# A nanobody variant series against a bacterial DUF2442 protein

The starting design was a 118-residue nanobody (VHH) modelled against a mostly helical surface of a bacterial DUF2442 domain-containing protein.

Target: MQRSNTPPPDVKAVRITEKRLTFDLEDGRTISVPLACYPTLMLATPRERAHFEICHSSVHWPKLDCDISSDGLLRGAPEARKYAEKAWRNRCHPAPRLIPEMAGKA

Starting design: EVQLVESGGGVVQPGGSLRLSCAASGFTFSFSIMAWYRQAAGIERELIASIFSPDFKMYVDSVKGRFTISRDNSENTMYLQMNSLRAEDTGLYYCARVAIGAGITYYWGQGTLVTVSS

The two are predicted to dock like this:
């Protein structure tokens, strides 16, 4: 494959479910990947996931400090491990509150 | 209803091994964020490992290289293989589901006791 200088395609729309991240691209393609490829988004609430900004070929989640490019999705590139670990440490830290579950009633 | 049942705890000598299991029910296991926590006497429950997918497993530094988290989606079971156990690994080990909704909700099992003593 030749080294490409072609700019990555612009992002038209973003959709996120509990299972998948999907970009619709301005060139007509739709790319969908497992959400588990992006732990930062996977650990985010639906409200946080919905708060993004599209800037040409990149999507930025300001509350999550997460950037994903159309080129990255097209290559099948998962989130860089350093960023996934940071999100994990911030979100899966010792739970500050216990859920009322069966432990107290068993 | 979400149920998490830990097993496999016991008494071992330093340097020994244990394998913990967490049998899960009441939710779609294969798409869930699962974790192991532990709690030693007198301290708060601490996160030790999480599994997002077979390709994304996270460990705290104190257990890296010694503990392995895994899951078997056909058995709805998560595992923690603990090798090279140390006295400081003693504690109550909890299986957890980390559920993402309006906020982050943790579901806990009852815990299984691991004692590492000579």
């Amino acid at each position: 494959m030749q080294r490409s200088n072609t700019p990555p395609p612009d992002v038209k729309a973003v959709r996120i479910t509990e299972k998948r991240l999907t970009f619709d691209l301005e060139d007509g393609r739709t790319i969908s990947v497992p959400l588990a490829c992006y732990p930062t988004l996977m650990l985010a609430t639906p409200r946080e996931r919905a708060h993004f900004e599209i800037c040409h070929s990149s999507v930025h989640w300001p509350k999550l400090d997460c950037d994903i490019s159309s080129d990255g999705l097209l290559r099948g590139a998962p989130e860089a491990r350093k960023y996934a670990e940071k999100a994990w440490r911030n979100r899966c830290h010792p739970a500050p509150r216990l859920i009322p579950e069966m432990a107290g009633k068993a | 209803e979400v149920q998490l049942v830990e097993s496999g705890g016991g008494v071992v000598q330093p340097g020994g091994s244990l394998r913990l299991s967490c049998a899960a029910s009441g939710f779609t296991f294969s798409f869930s964020i699962m974790a192991w926590y532990r709690q030693a006497a007198g301290i708060e429950r601490e996160l030790i490992a999480s599994i997002f997918s077979p390709d994304f497993k996270m460990y705290v530094d104190s257990v890296k290289g010694r503990f392995t988290i895994s899951r078997d989606n056909s058995e709805n079971t998560m595992y923690l293989q603990m090798n090279s156990l140390r006295a400081e690994d003693t504690g109550l080990y909890y299986c957890a589901r980390v559920a993402i909704g309006a906020g982050i909700t943790y579901y806990w099992g009852q815990g299984t006791l691991v004692t590492v003593s000579s």

All structures and outcomes here were computed, not measured, and real binding may differ. Numbering runs sequentially along each chain and follows no antibody scheme.

The binder's CDR2 and nearby framework gathered around target Trp88. Binder Ser50 hydrogen-bonded to it, while Leu47, Phe52, Met58 and Val60 packed against it. Binder Phe52 also reached a hydrophobic patch formed by target Pro39, Met42 and Leu43, parts of which binder Ile33, Phe56 and Ile100 shared. In CDR3, Ile104 and Tyr106 met target Arg91.

Each round added one mutation to the baseline, the best design up to that point.

## Round 1: K57E

Once K57E was in the sequence, predicted affinity was about unchanged. In CDR2, Lys57 had hydrogen-bonded to target Arg81 through its backbone, and glutamate did the same, which may be why reversing the charge mattered little. The mutation was not kept.

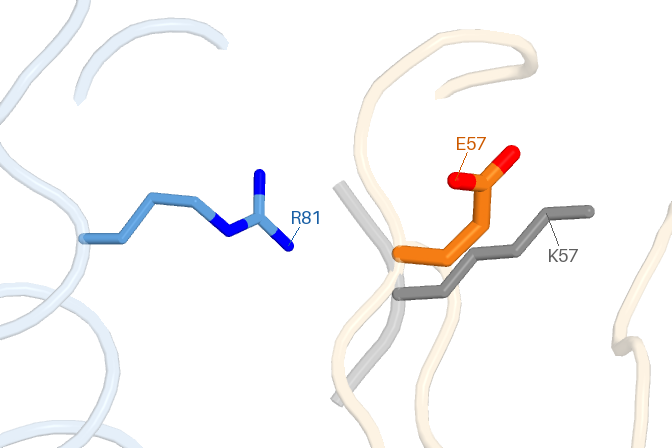
K57E beside target Arg81, with the old side chain gray, the new one orange and target residues blue. Each close-up shows one of several predicted models, with close polar atoms joined by dashes; the text counts only contacts that most of the models share.

## Round 2: G103L

Relative to the baseline, G103L seemed to leave modelled complex formation unaffected. Gly103 in CDR3 had only grazed target Thr45, and leucine found no lasting partner, so its added hydrophobic surface apparently went unused. Glycine stayed.

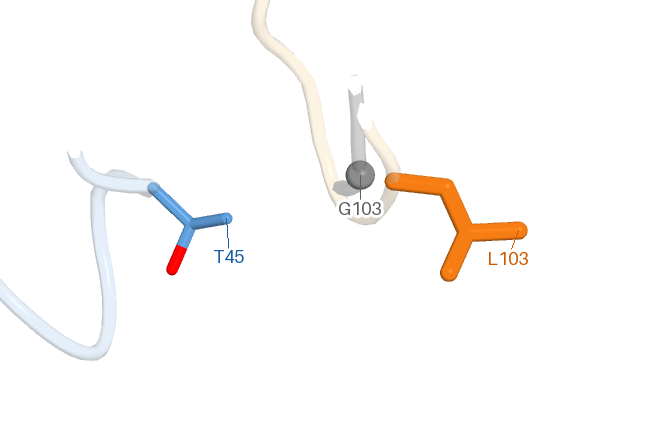
G103L, shown with target Thr45.

## Round 3: K57W

With K57W, the predicted association seemed to hold. Tryptophan lost the backbone hydrogen bond to target Arg81 and formed no consistent contact of its own, suggesting that this bond was dispensable. The baseline kept lysine.

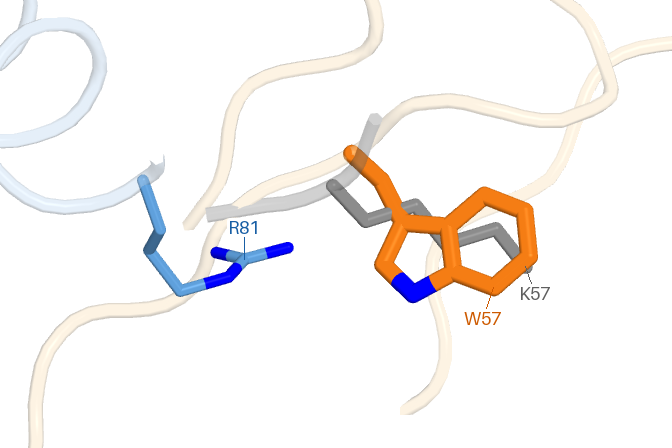
K57W, shown with target Arg81.

## Round 4: M58R

In summary, M58R was a large predicted setback. Met58 in CDR2 had rested against Ala84, Glu85 and Trp88 along a target helix, whereas the arginine variant could not be placed reliably. Despite the nearby glutamate, the site probably needed nonpolar packing and could not accommodate a partly buried charge. The mutation was dropped.

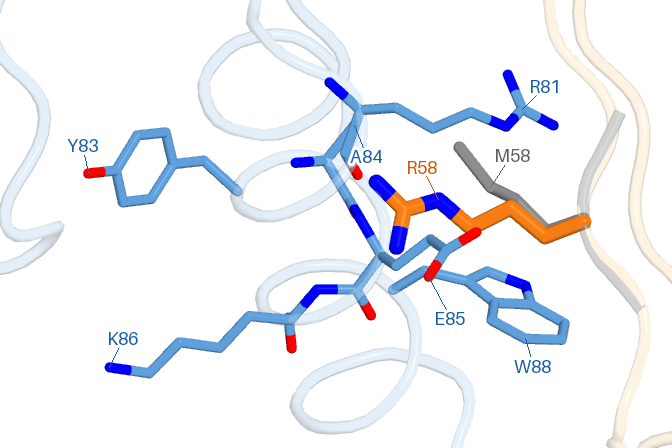
M58R overlaid on the earlier pose, among target residues including Ala84, Glu85 and Trp88.

## Round 5: Y106F

The modelled interaction of the Y106F variant gained strength over the baseline. Tyr106 in CDR3 had hydrogen-bonded to the backbone of target Arg91 and leaned on target Ala95. Phenylalanine lay against target Cys92 and Pro96 instead. Removing the hydroyl group may have freed the ring to settle on nonpolar surface, more than repaying the lost bond. Y106F was carried forward.

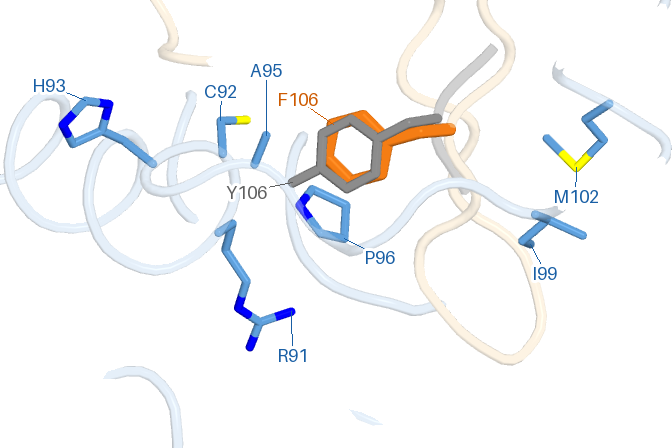
Y106F among target residues including Arg91, Cys92, Ala95 and Pro96.

## Round 6: I33R

Carrying I33R, the computed complex appeared far less stable than the baseline. Ile33 in CDR1 had packed against target Met42 and Leu43, and with arginine no dependable binding arrangement emerged. These hydrophobic partners probably offered nothing to compensate for stripping water from a charged group. Isoleucine stayed.

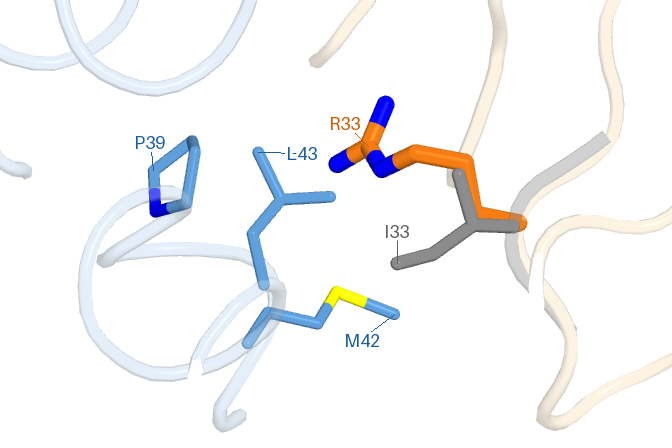
I33R overlaid on the earlier pose, with target Pro39, Met42 and Leu43.

## Round 7: M58W

Once M58W was in place, predicted affinity was far lower. Methionine's fit against target Ala84, Glu85 and Trp88 gave way to an uncertain placement of the binder. Hydrophobicity alone seemed insufficient here, as the rigid indole was probably too bulky for a space that had held a flexible chain. The mutation was discarded.

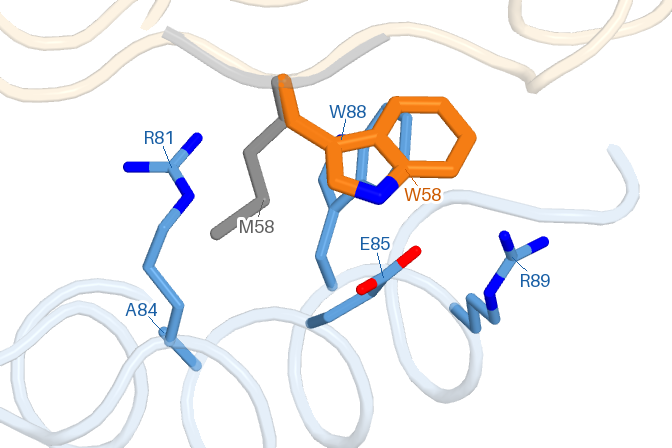
M58W overlaid on the earlier pose, near target Ala84, Glu85 and Trp88.

## Round 8: Y107D

Relative to the baseline, Y107D was predicted to favor complex formation. Tyr107 in CDR3 had just brushed target Met102, and aspartate made no persistent contact. Elsewhere, binder Phe56 picked up packing against target Pro78, Glu79 and Arg81. The benefit may have come indirectly from a shift in how the binder sat, since local contacts did not explain it. Y107D joined Y106F in the baseline.

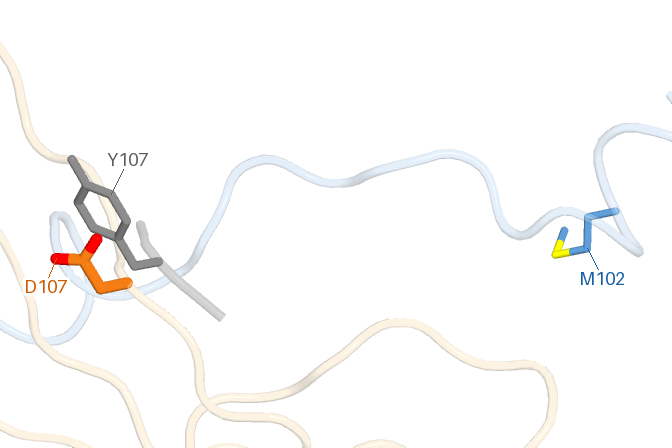
Y107D, shown with target Met102.

## Round 9: S50R

With S50R, the modelled association deteriorated sharply. Ser50 in CDR2 had both touched and hydrogen-bonded to target Trp88, while the variant had no well-defined position on the target. A long, charged side chain probably could not fit so close to the indole. Serine was retained.

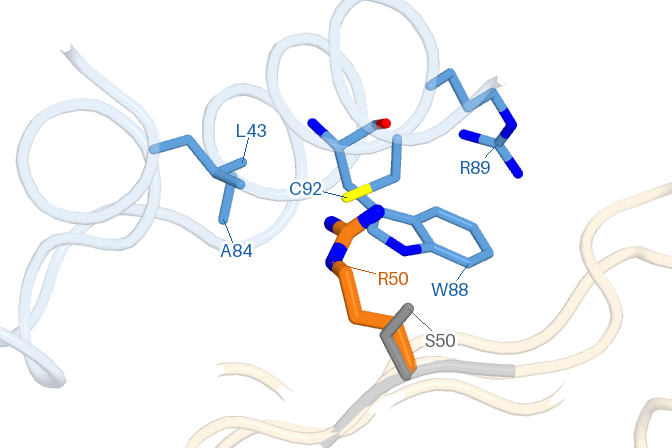
S50R overlaid on the earlier pose, among target residues including Leu43, Trp88 and Cys92.

## Round 10: S50F

S50F amounted to a large predicted setback. Phenylalanine lacked the hydroxyl with which serine could bond to target Trp88, and the complex again could not be modelled with confidence. Since charged and aromatic replacements both fared badly, crowding or loss of that bond was the likely common cause. The baseline stood.

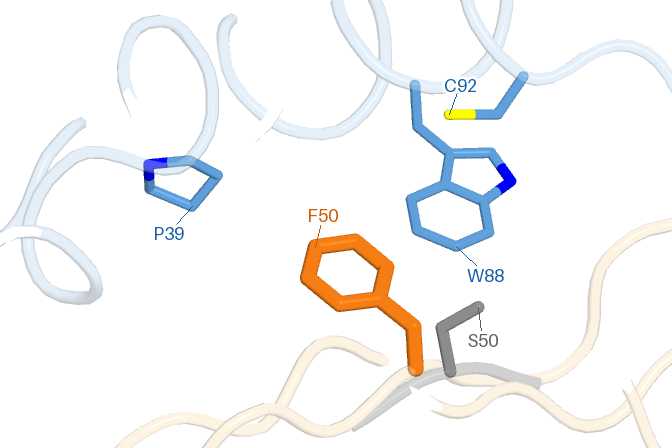
S50F, shown with target Pro39, Trp88 and Cys92.

## Round 11: A102T

The computed interaction of the A102T variant kept roughly the strength of the baseline. At this CDR3 position, alanine and threonine each only skimmed target Thr45, apparently leaving the added hydroxyl and methyl groups little to do. The mutation was not adopted.

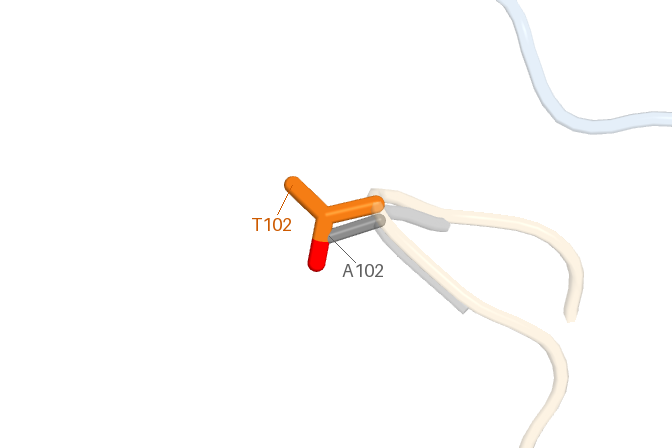
A102T, with no target residue close enough to be drawn.

## Round 12: M58I

Carrying M58I, the modelled complex appeared about as stable as the baseline. Isoleucine preserved the packing on target Ala84, Glu85 and Trp88 but missed target Pro39, which methionine reached in this baseline. Binder Lys64 exchanged a like-charge approach to target Arg89 for a salt bridge with target Glu85, while binder Phe56 lost target Glu79. An aliphatic residue of similar size seemed tolerated, but methionine stayed.

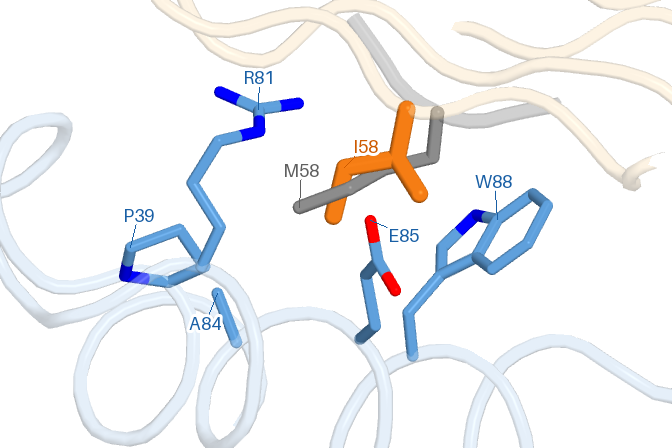
M58I, shown with target Pro39, Arg81, Ala84, Glu85 and Trp88.

## Round 13: I104Q

Once I104Q was introduced, expected affinity was lower. Ile104 in CDR3 had lain against target Arg91, whereas glutamine held no steady partner, and binder Phe56 also lost target Arg81. Arginine's hydrocarbon stem can serve as a packing surface, which probably suited isoleucine better than a polar amide. The mutation was dropped.

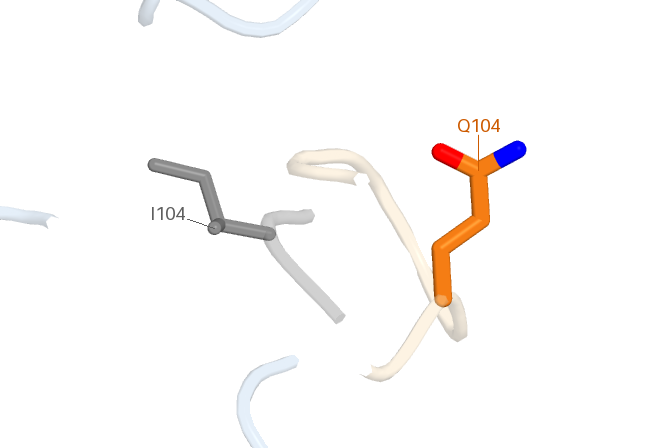
I104Q, with the old binder overlaid on the new pose and no target residue close enough to be drawn.

## Round 14: G101W

Relative to the baseline, G101W was predicted to disfavor complex formation. Both residues made only glancing contact with target Thr45 and Pro46, so the contacts did not explain the decline. CDR3 may have relied on glycine's small size or backbone freedom. Glycine was kept.

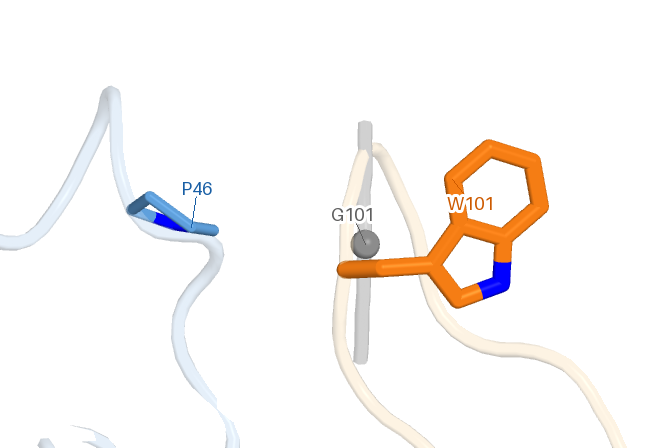
G101W, shown with target Pro46.

## Round 15: F52V

With F52V, the computed association deteriorated greatly. Phe52 in CDR2 had spanned target Pro39, Met42, Leu43 and Trp88, but valine reached only Met42. Contacts from binder Phe56 to target Glu79 and from binder Val98 to target Cys92 also disappeared. Valine was probably too short to link the hydrophobic patch to the tryptophan. Phenylalanine remained.

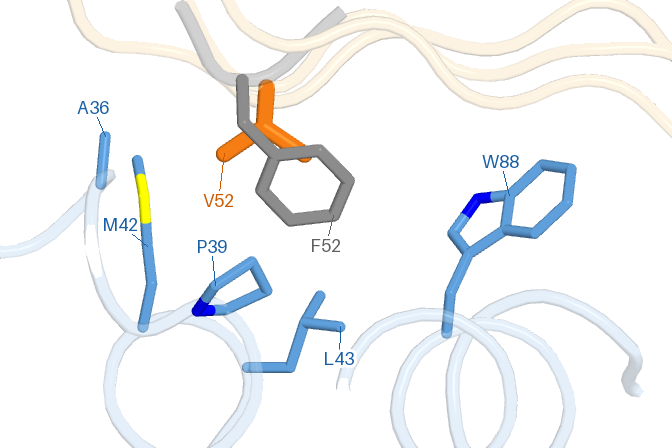
F52V, shown with target Ala36, Pro39, Met42, Leu43 and Trp88.

## Round 16: M58L

In summary, M58L was a predicted improvement. Leucine retained the packing on target Ala84, Glu85 and Trp88 and gave up target Pro39. Binder Lys64 left target Arg89 and formed a salt bridge with target Glu85, while binder Phe56 lost target Pro78 and binder Val98 lost target Cys92.

M58I had produced the same salt bridge without a gain, so that bridge alone could not explain the result. Leucine, which branches farther from the backbone than isoleucine, may have fitted the helix more closely. M58L was carried forward.

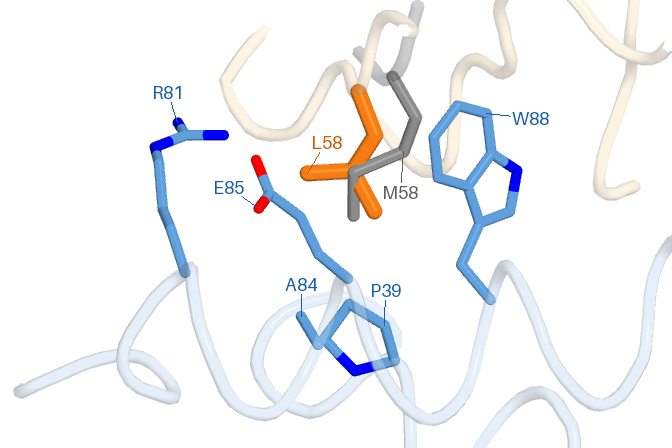
M58L, shown with target Pro39, Arg81, Ala84, Glu85 and Trp88.

## Round 17: Y59A

The modelled interaction of the Y59A variant lost a great deal of strength against the baseline. Tyr59 in CDR2 had made only marginal contact with target Trp88, yet the alanine variant had no reliable placement. That contact seemed too slight to explain the loss, and the ring may instead have supported the binder segment carrying Leu58 and Val60. Tyrosine stayed.

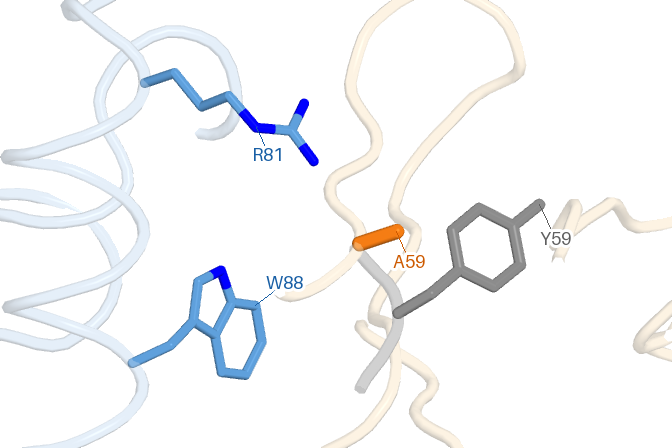
Y59A, shown with target Arg81 and Trp88.

## The final design and what the target favored

The best variant combined Y106F, Y107D and M58L. It ranked far above the starting design, and its interface was predicted with confidence.

Final design: EVQLVESGGGVVQPGGSLRLSCAASGFTFSFSIMAWYRQAAGIERELIASIFSPDFKLYVDSVKGRFTISRDNSENTMYLQMNSLRAEDTGLYYCARVAIGAGITFDWGQGTLVTVSS

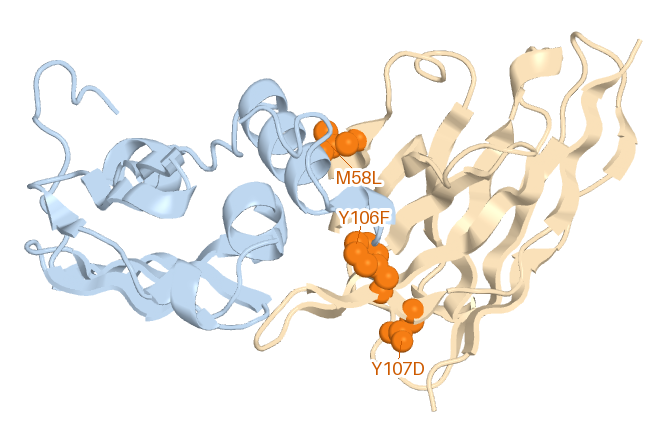
The whole final complex, with the target pale blue, the binder pale orange and the side chains changed by M58L, Y106F and Y107D as orange spheres.

The predictions favored a closely fitted, largely nonpolar surface covering target Trp88 and the patch at target Pro39, Met42 and Leu43. On the binder, this meant a small hydrogen-bonding serine at 50, an aromatic ring at 52, a hydrophobic isoleucine at 33 and a medium-sized nonpolar chain at 58, where leucine did best. Binder Leu47, Phe56 and Val60 also lined this surface but were never varied.

In CDR3, the predictions favored isoleucine at 104 against target Arg91 and phenylalanine at 106 against target Cys92. They also preferred binder Tyr59, Gly101 and Asp107 over the alternatives tried, although these made little direct contact. The substitutions at binder positions 57, 102 and 103 made little difference.

The predictions argued against arginine at binder positions 33, 50 and 58, bulky rings at 50, 58 and 101, a polar amide at 104, and trimming the aromatic side chains at 52 and 59.